Editing a nanobody against a Rhodococcus TetR family regulator

The target is a putative TetR family transcriptional regulator from Rhodococcus: MSSGEASILTAAKALFAERGYASTTIKDIAVAAGYSPALVMKIYGSKARLYSAAIPSAPPMDEDPNADATGNIGCQLVEKLVARRESDETDPWAMLAVHVHEAPDPDAARAEIKERYVHGIARRIGDTEPGLVRSQVVVSLLLGLATGMRTLELLGEDSLSSKDLIRRYGSLIQTVVDEIEPVSEHESDISGTVEE

We start from this nanobody, numbered sequentially along its chain: QVQLQESGGGLVQPGGSLRLSCAASGFTLSDYDMRWYRQAPGEEREFVAFIFIFLGITNYADSVKGRFTISRDNGKNTLYLQMNSLKPEDTAVYFCVADDPFLSDSWGQGTQVTVSS

Co-folded model of the target and the binder:
């Protein structure tokens, strides 16, 4: 990172923390950093991209010691959502869609969600594929469950017990977690033949 | 080494105010969604407030909405809970939590708030 880039990022972090995203402009950041708005835009491309770079990195979400590689991570993920419903807690998963719709910059909100949730899940399930499709499916399933339960009041105890919900939905998520990438012609286990 | 330590609890009259603090050491508090919980004797833990790390969005339990305010000071690495218009039913041990949206959370040891009538 160049010293000019570092200065712009430092100014952005300070101003976004002090004033919030909506009340901070590229010009404000450029003036504070001692550079032109044109240079800031050349480096970052948009206020939303600069904001995404300026958000503190989420610390690595270390593996739960009880959620080893052989554990059923699908059920563990659903258990947390169900526990929050049972405790009548606000669930950040159920707020994600509302956050995007109400945010002054929906692109920045989407970038925040992708960085924290999609990449966070990818680390936990070992998804290293380009595009992180398995991770995106897992995030979509958890988002759908949280929103369905909390916003639409679906899958209440009258419909499905919490134990059965964890088992069923956890199994759906676990199927995605365990999914093997589609077979390609370059798989080492497919020796010697591509069809005639 | 990673620790959350609550303080600022005590005895207060109904209608009074208190400000709880939660100091973080061993990590940067602003990297986490943060929550306050409370637990009255003989009861389950109850959600009180949370603050999202992005955009500063907050949310509250219905029982405290309009009376309590969650905030943080990144320069002091500290989370706050401003509690106004306190009622006897607010009596509890209050915990701050660094919230992991997926699996594990980090919890403080708690601070006692007593609202006596």
């Amino acid at each position: 990172m160049s010293s000019g880039e570092a200065s712009i990022l430092t100014a952005a972090k300070a101003l976004f923390a002090e004033r919030g995203y909506a009340s901070t402009t590229i010009k404000d950041i450029a003036v504070a950093a001692g550079y032109s708005p044109a240079l800031v835009m050349k480096i970052y491309g948009s206020k939303a991209r600069l904001y995404s770079a300026a958000i503190p990195s989420a610390p690595p979400m270390d593996e739960d010691p009880n959620a080893d590689a052989t554990g059923n991570i699908g059920c563990q993920l659903v258990e947390k959502l169900v526990a929050r419903r049972e405790s009548d807690e606000t669930d950040p998963w159920a707020m994600l869609a509302v956050h995007v719709h109400e945010a002054p910059d929906p692109d920045a909100a989407r970038a925040e969600i992708k960085e924290r949730y999609v990449h966070g899940i990818a680390r936990r399930i070992g998804d290293t594929e380009p595009g992180l499709v398995r991770s995106q499916v897992v995030v979509s399933l958890l988002l759908g469950l949280a929103t369905g339960m909390r916003t639409l009041e679906l899958l209440g105890e009258d419909s499905l017990s919490s134990k059965d919900l964890i088992r069923r939905y956890g199994s759906l998520i676990q199927t995605v977690v365990d999914e093997i990438e589609p077979v390609s012609e370059h798989e080492s286990d497919i020796s010697g033949t591509v069809e005639e | 080494q990673v620790q959350l330590q609550e303080s600022g609890g005590g005895l207060v009259q109904p209608g009074g105010s208190l400000r709880l603090s939660c100091a973080a050491s061993g990590f940067t508090l602003s990297d986490y969604d943060m929550r306050w919980y409370r637990q009255a004797p003989g009861e389950e833990r109850e959600f009180v407030a949370f603050i999202f790390i992005f955009l500063g969005i907050t949310n509250y339990a219905d029982s405290v909405k309009g009376r309590f305010t969650i905030s943080r000071d990144n320069g002091k690495n500290t989370l706050y809970l401003q509690m106004n218009s306190l009622k006897p039913e607010d009596t509890a041990v209050y915990f701050c939590v660094a919230d992991d949206p997926f699996l594990s959370d980090s919890w403080g040891q708690g601070t006692q708030v007593t609202v006596s009538s």

All the structures and binding changes here come from computer predictions, not from laboratory measurements.

Step 1. When introduced into the binder, F52V+I57Q+N59L+F102K is predicted to impair binding severely. In the parent sequence, the binder's F52 and I57 rest against target H99, N59 meets target T90, and F102 sits among target L77, W93, Y117, G120, I121 and R124. The variant cannot be placed reliably on the target. Putting lysine into that largely hydrophobic pocket is plausibly costly, but any of the four edits could contribute. We keep the starting sequence.

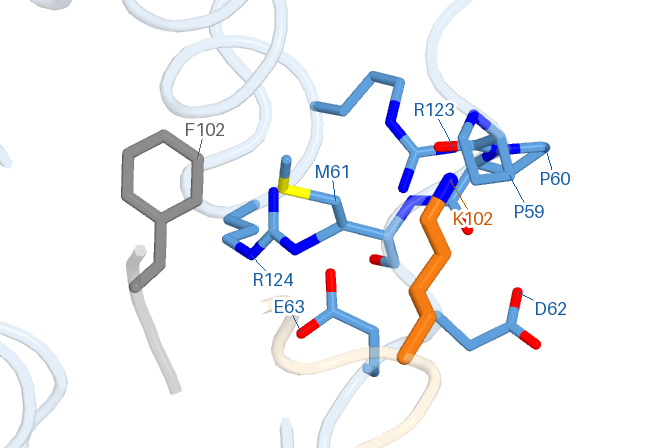
F102K is shown on the earlier design's pose, with the old side chain gray, the new one orange, and target residues including M61, R123 and R124 blue. Each close-up shows one of several predicted models, with close polar atoms joined by dashes; some don't hold up in repeat predictions, and the text doesn't count them.

Step 2. Once R35K is made in CDR1, the binder is expected to grip far more tightly than the parent sequence. Lysine keeps the salt bridge to target E89 and now also packs against it, while giving up arginine's hydrogen bond to the target's T90 backbone. Both side chains lie near the positive target R84, so perhaps the slimmer one fits this charged spot better. We carry R35K forward.

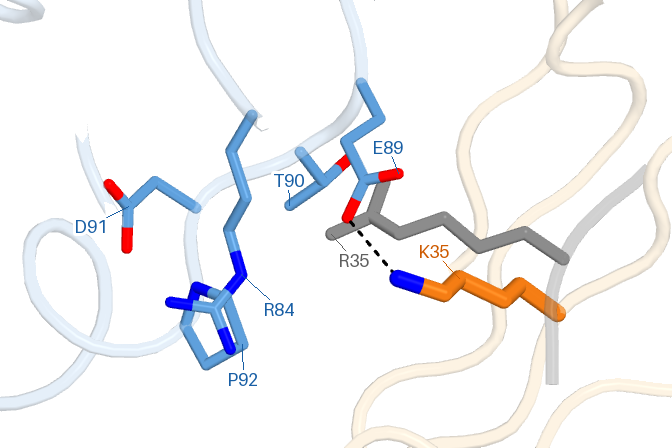
R35K is shown with target R84, E89 and T90.

Step 3. The P101G variant is compared with the parent sequence, and its predicted binding is judged better. This CDR3 position loses its contact with target Y117 but keeps its backbone hydrogen bond to target W93. Elsewhere, salt bridges appear between binder D33 and target R116, and between binder D99 and target K80. Removing the rigid proline may let the loop settle differently. We keep P101G too.

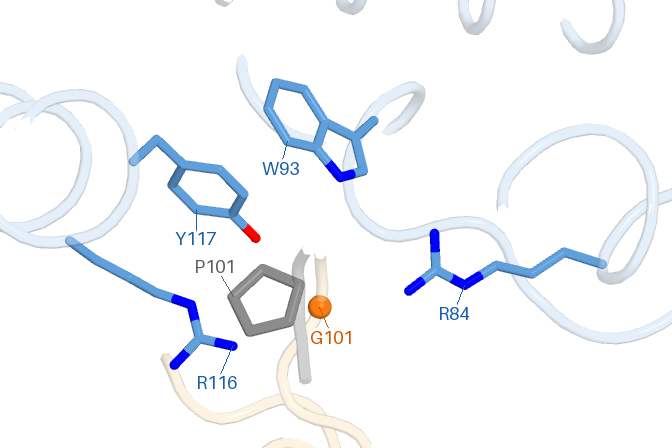
P101G is shown with target R84, W93, R116 and Y117.

Step 4. The binder with D31A+F54Y+D100E+D105W is predicted to underperform the parent sequence by a wide margin. Binder A31 and E100 still reach target R116 and R124 respectively, and Y54 adds a hydrogen bond to target E112. However, the binder shifts, and target K80 loses its salt bridges to binder positions 99 and 105. That lost charge pairing may matter, though the edits cannot be separated. We keep none of them.

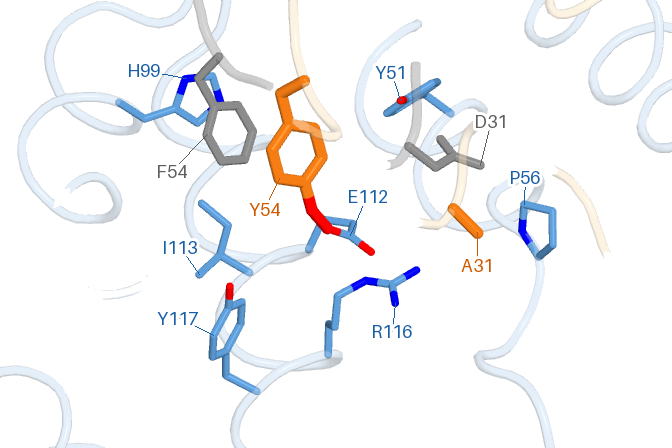
F54Y and D31A are shown with target P56, H99, E112 and R116.

Step 5. The L55V variant is expected to show binding on par with the parent sequence. This CDR2 leucine touches target H99 and A103, whereas the shorter valine finds no consistent partner. Those contacts seem to contribute little here, and we stay with leucine.

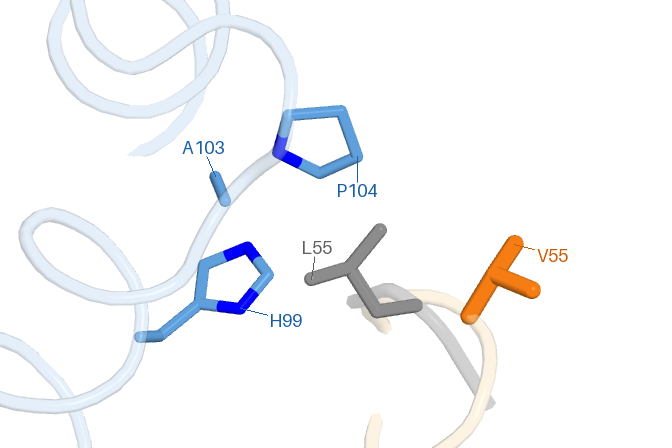
L55V is shown with target H99, A103 and P104.

Step 6. Introducing F50L+F52L+D99E+G101N impairs predicted binding. Both binder phenylalanines lean on target P92, and the leucines largely give up that contact. Binder E99 preserves the salt bridges to target K80 and R84, and N101 adds a hydrogen bond to the latter, but binder D33 loses its bridge to target R116. Thinner packing or that missing pair could explain the decline. The parent sequence stands.

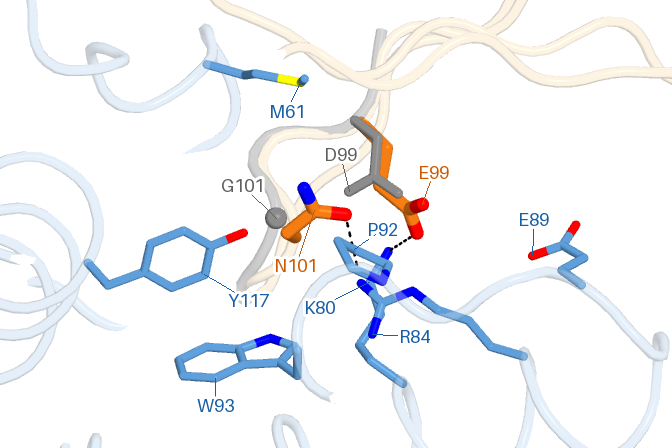
D99E and G101N are shown with target K80, R84, P92 and W93.

Step 7. Once D31F+I53L+F54K+L103I is made, the binder is predicted to hold the target more tightly than the parent sequence does. The pose shifts, and binder F31 lies along the target's proline-rich loop from P56 to P60, a natural surface for an aromatic ring. Binder position 54 leaves target H99, I113 and R116 and makes hydrogen bonds to target Y51, I55, S57 and E112. Position 53 moves from target R116 to H99 and E112, while I103 retains only target I73 and Q76. No single edit can take the credit, and we carry all four forward.

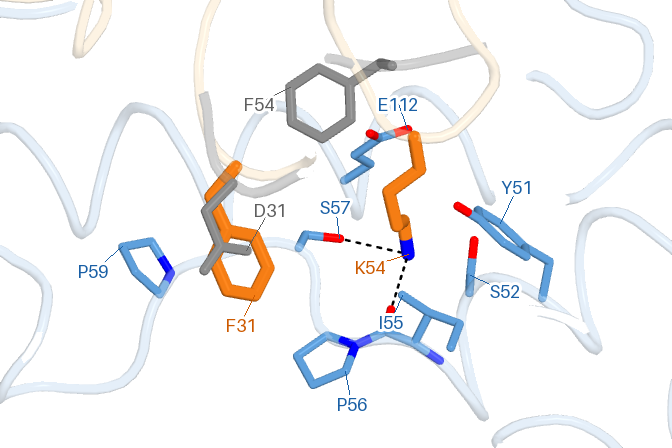
F54K and D31F are shown with target Y51, I55, S57, P59 and E112, with the old binder laid onto the new pose.

Step 8. The D33S variant is set against the parent sequence, and its computed binding is far worse. This CDR1 aspartate forms a salt bridge with target R116, which a short, neutral serine cannot supply. No dependable binding arrangement emerges, suggesting that the pair helps anchor the binder. We keep D33.

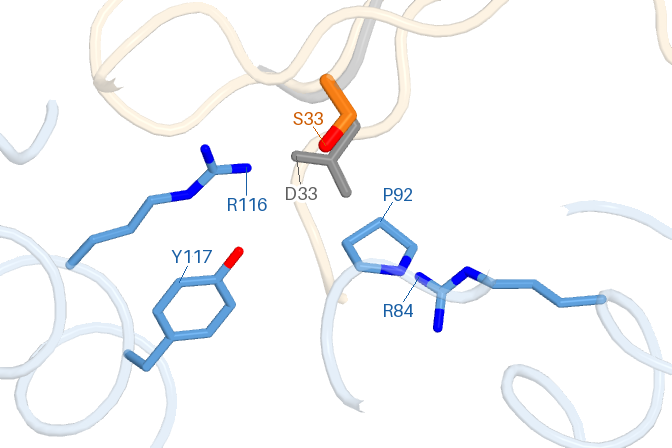
D33S is shown on the earlier design's pose with target R84, P92, R116 and Y117.

Step 9. The binder with D100L is predicted to fall far short of the parent sequence. This CDR3 position trades its salt bridge with target R124 for a backbone hydrogen bond to target N66, and neighbouring binder G101 loses its bond to target W93. The negative charge probably helps hold the loop in place. D100 stays.

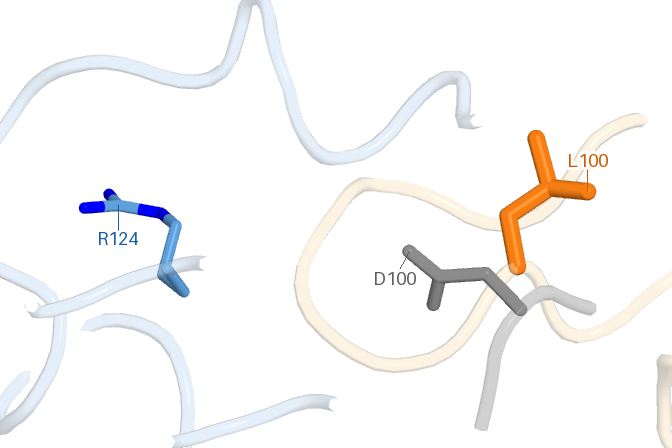
D100L is shown with target R124.

Step 10. The Y32D+F50Y+D100G+F102P variant is expected to bind much more weakly than the parent sequence. Its position on the target is too uncertain to read new contacts. Before the edits, binder Y32 bonds to the target's E63 backbone, and F50 covers target E89, T90, P92 and M95. Glycine cannot replace the salt bridge to target R124, and proline is unlikely to fill the pocket beside target W93, so several causes are plausible. We discard the set.

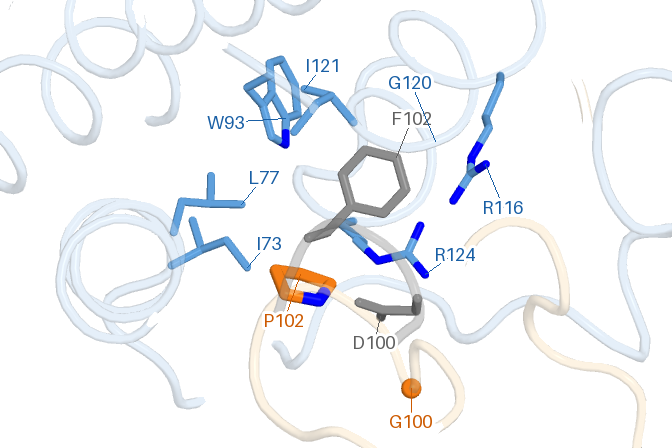
F102P and D100G are shown on the earlier design's pose with target L77, W93, I121 and R124.

Step 11. When introduced together, L53A+K54F+L55F+G101D is predicted to impair binding. Binder A53 gives up target H99 and E112 and only grazes target R116, while F54 lacks the hydrogen bonds seen with lysine. In the shifted pose, binder F55 reaches target H99 and A109, and D101 forms a salt bridge with target R116. These gains apparently do not cover the losses, so the parent sequence is unchanged.

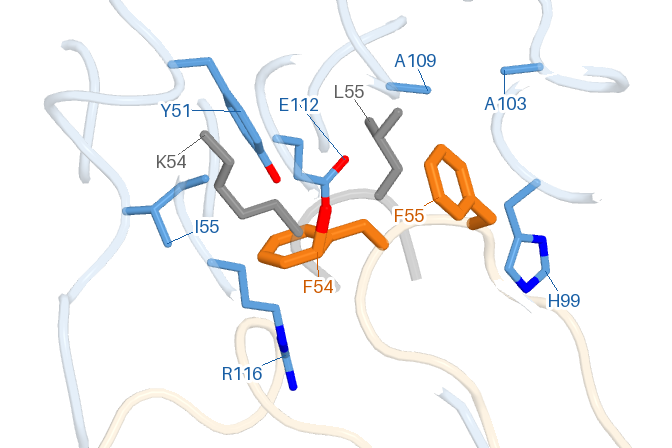
K54F and L55F are shown with target Y51, H99, A109, E112 and R116.

Step 12. Once K54W is made, the binder is expected to grip more loosely than the parent sequence. Tryptophan lies against target F16, Y51 and R116, but the hydrogen bonds at this position disappear, and binder F31 loses touch with target S57 and A58. This single edit suggests that the site suits a flexible polar side chain better than a bulky ring. We keep K54.

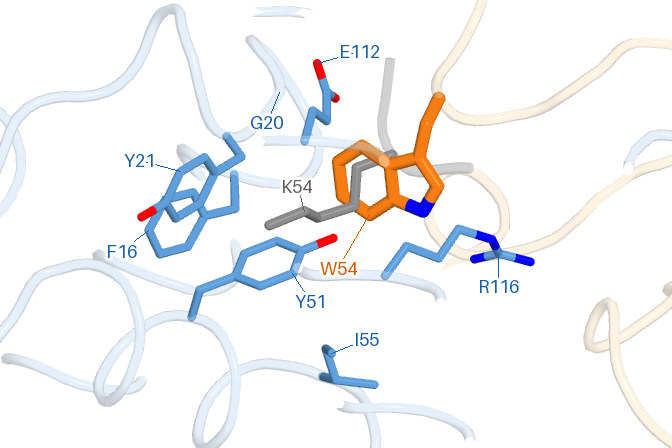
K54W is shown with target F16, Y51, I55, E112 and R116.

Step 13. The F27N+Y32W+D33W+F102L variant is compared with the parent sequence, and its modelled binding is judged far worse. The binder moves, bringing N27 against target P56 and W32 against target A58 and P59. Binder L102 still occupies the hydrophobic pocket, though without touching target R124. Binder W33 finds packing around target P92 and W93 but loses the salt bridge to target R116, a likely contributor given D33S. None of these edits is kept.

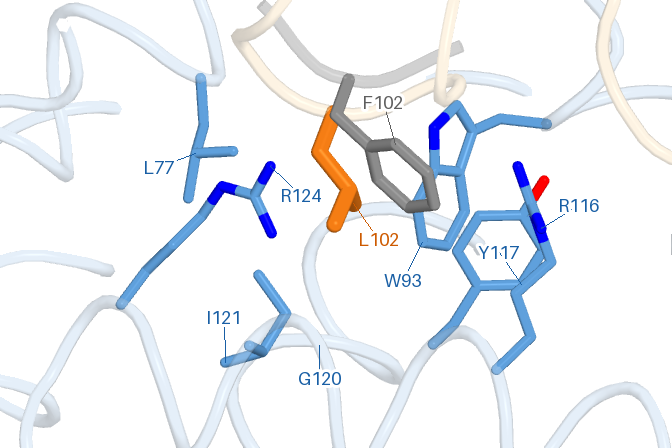
F102L is shown with target L77, W93, Y117, I121 and R124.

Step 14. The binder with D33Y trails far behind the parent sequence in predicted binding. Tyrosine contacts target P92 and hydrogen bonds to target Y117, but the salt bridge to target R116 is gone and the pose changes. Since small and large neutral replacements both fare poorly, charge appears to be what counts here. We retain aspartate.

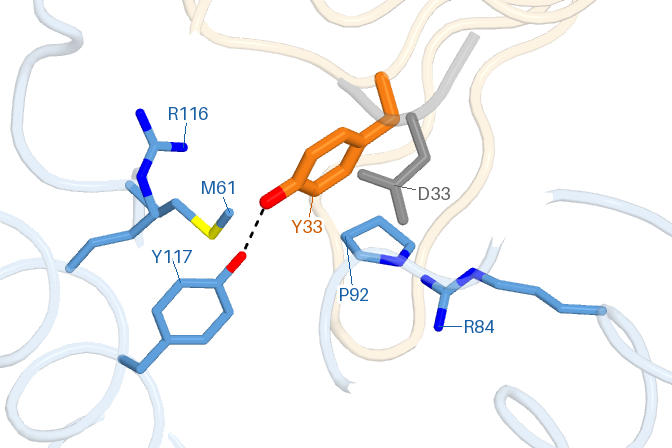
D33Y is shown with target P92, R116 and Y117.

Step 15. The F31L+F50V+N59R+D99T variant is expected to show much weaker binding than the parent sequence, and it yields no trustworthy pose. The edits remove the rings lying on the target's P56 to P60 loop and around target P92. They also replace the asparagine bonded to target T90 and the acid paired with target K80 and R84. We cannot tell which matters most, and we keep the parent sequence.

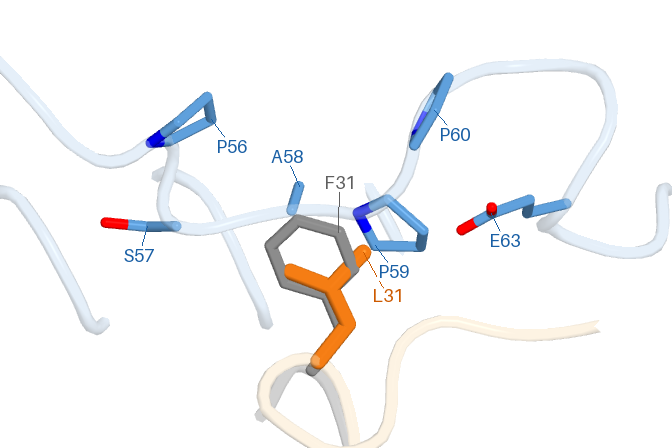
F31L is shown on the earlier design's pose with target P56 through P60 and E63.

Step 16. When introduced into this binder, K35H impairs predicted binding. Lysine forms a salt bridge with target E89, whereas histidine, shorter and mostly neutral, only brushes it. Binder F31 also loses contact with target P56 and P60. Taken with R35K, this suggests that reach, charge and shape all matter here. K35 stays.

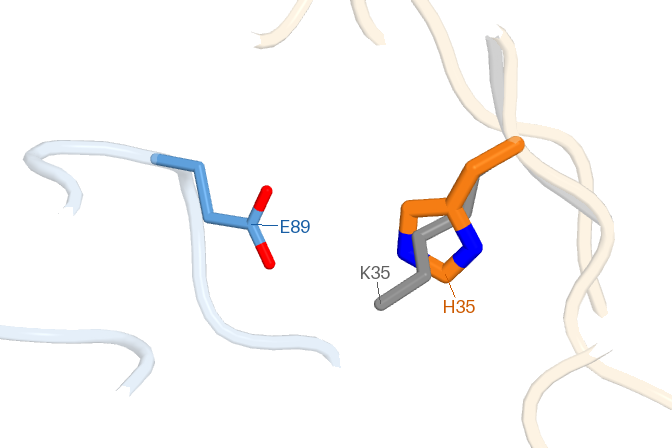
K35H is shown with target E89.

The best design overall comes from step 7, carries D31F+R35K+I53L+F54K+P101G+L103I, and is predicted to bind far better than the start: QVQLQESGGGLVQPGGSLRLSCAASGFTLSFYDMKWYRQAPGEEREFVAFIFLKLGITNYADSVKGRFTISRDNGKNTLYLQMNSLKPEDTAVYFCVADDGFISDSWGQGTQVTVSS

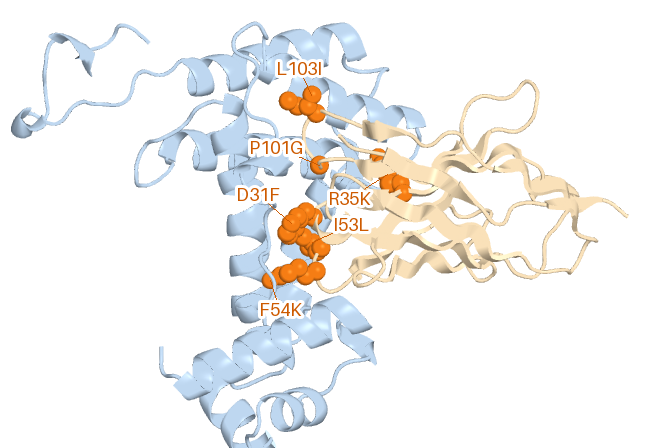
The final complex is shown with the target pale blue, the binder pale orange, and side chains that differ from the start as orange spheres.

So what does this target want? The predictions favor matched charges: binder D33 against target R116, D100 against target R124, and lysine, ahead of arginine or histidine, at position 35 against target E89. Single edits also support glycine over proline at binder position 101 and lysine over tryptophan at 54, while position 55 tolerates valine in the design where it is tried.

Other preferences rest on contacts and combined edits, so they are less certain. Binder D99 and D105 supply acids for the target's K80 and R84 patch. Aromatic rings provide packing, with binder F31 on the target's proline-rich loop, F50 and F52 around target P92 and M95, and F102 in the pocket lined by target W93, Y117 and I121. The predictions favor keeping those rings and, most clearly, avoiding neutral replacements at binder positions 33, 35 and 100, even ones that offer new contacts.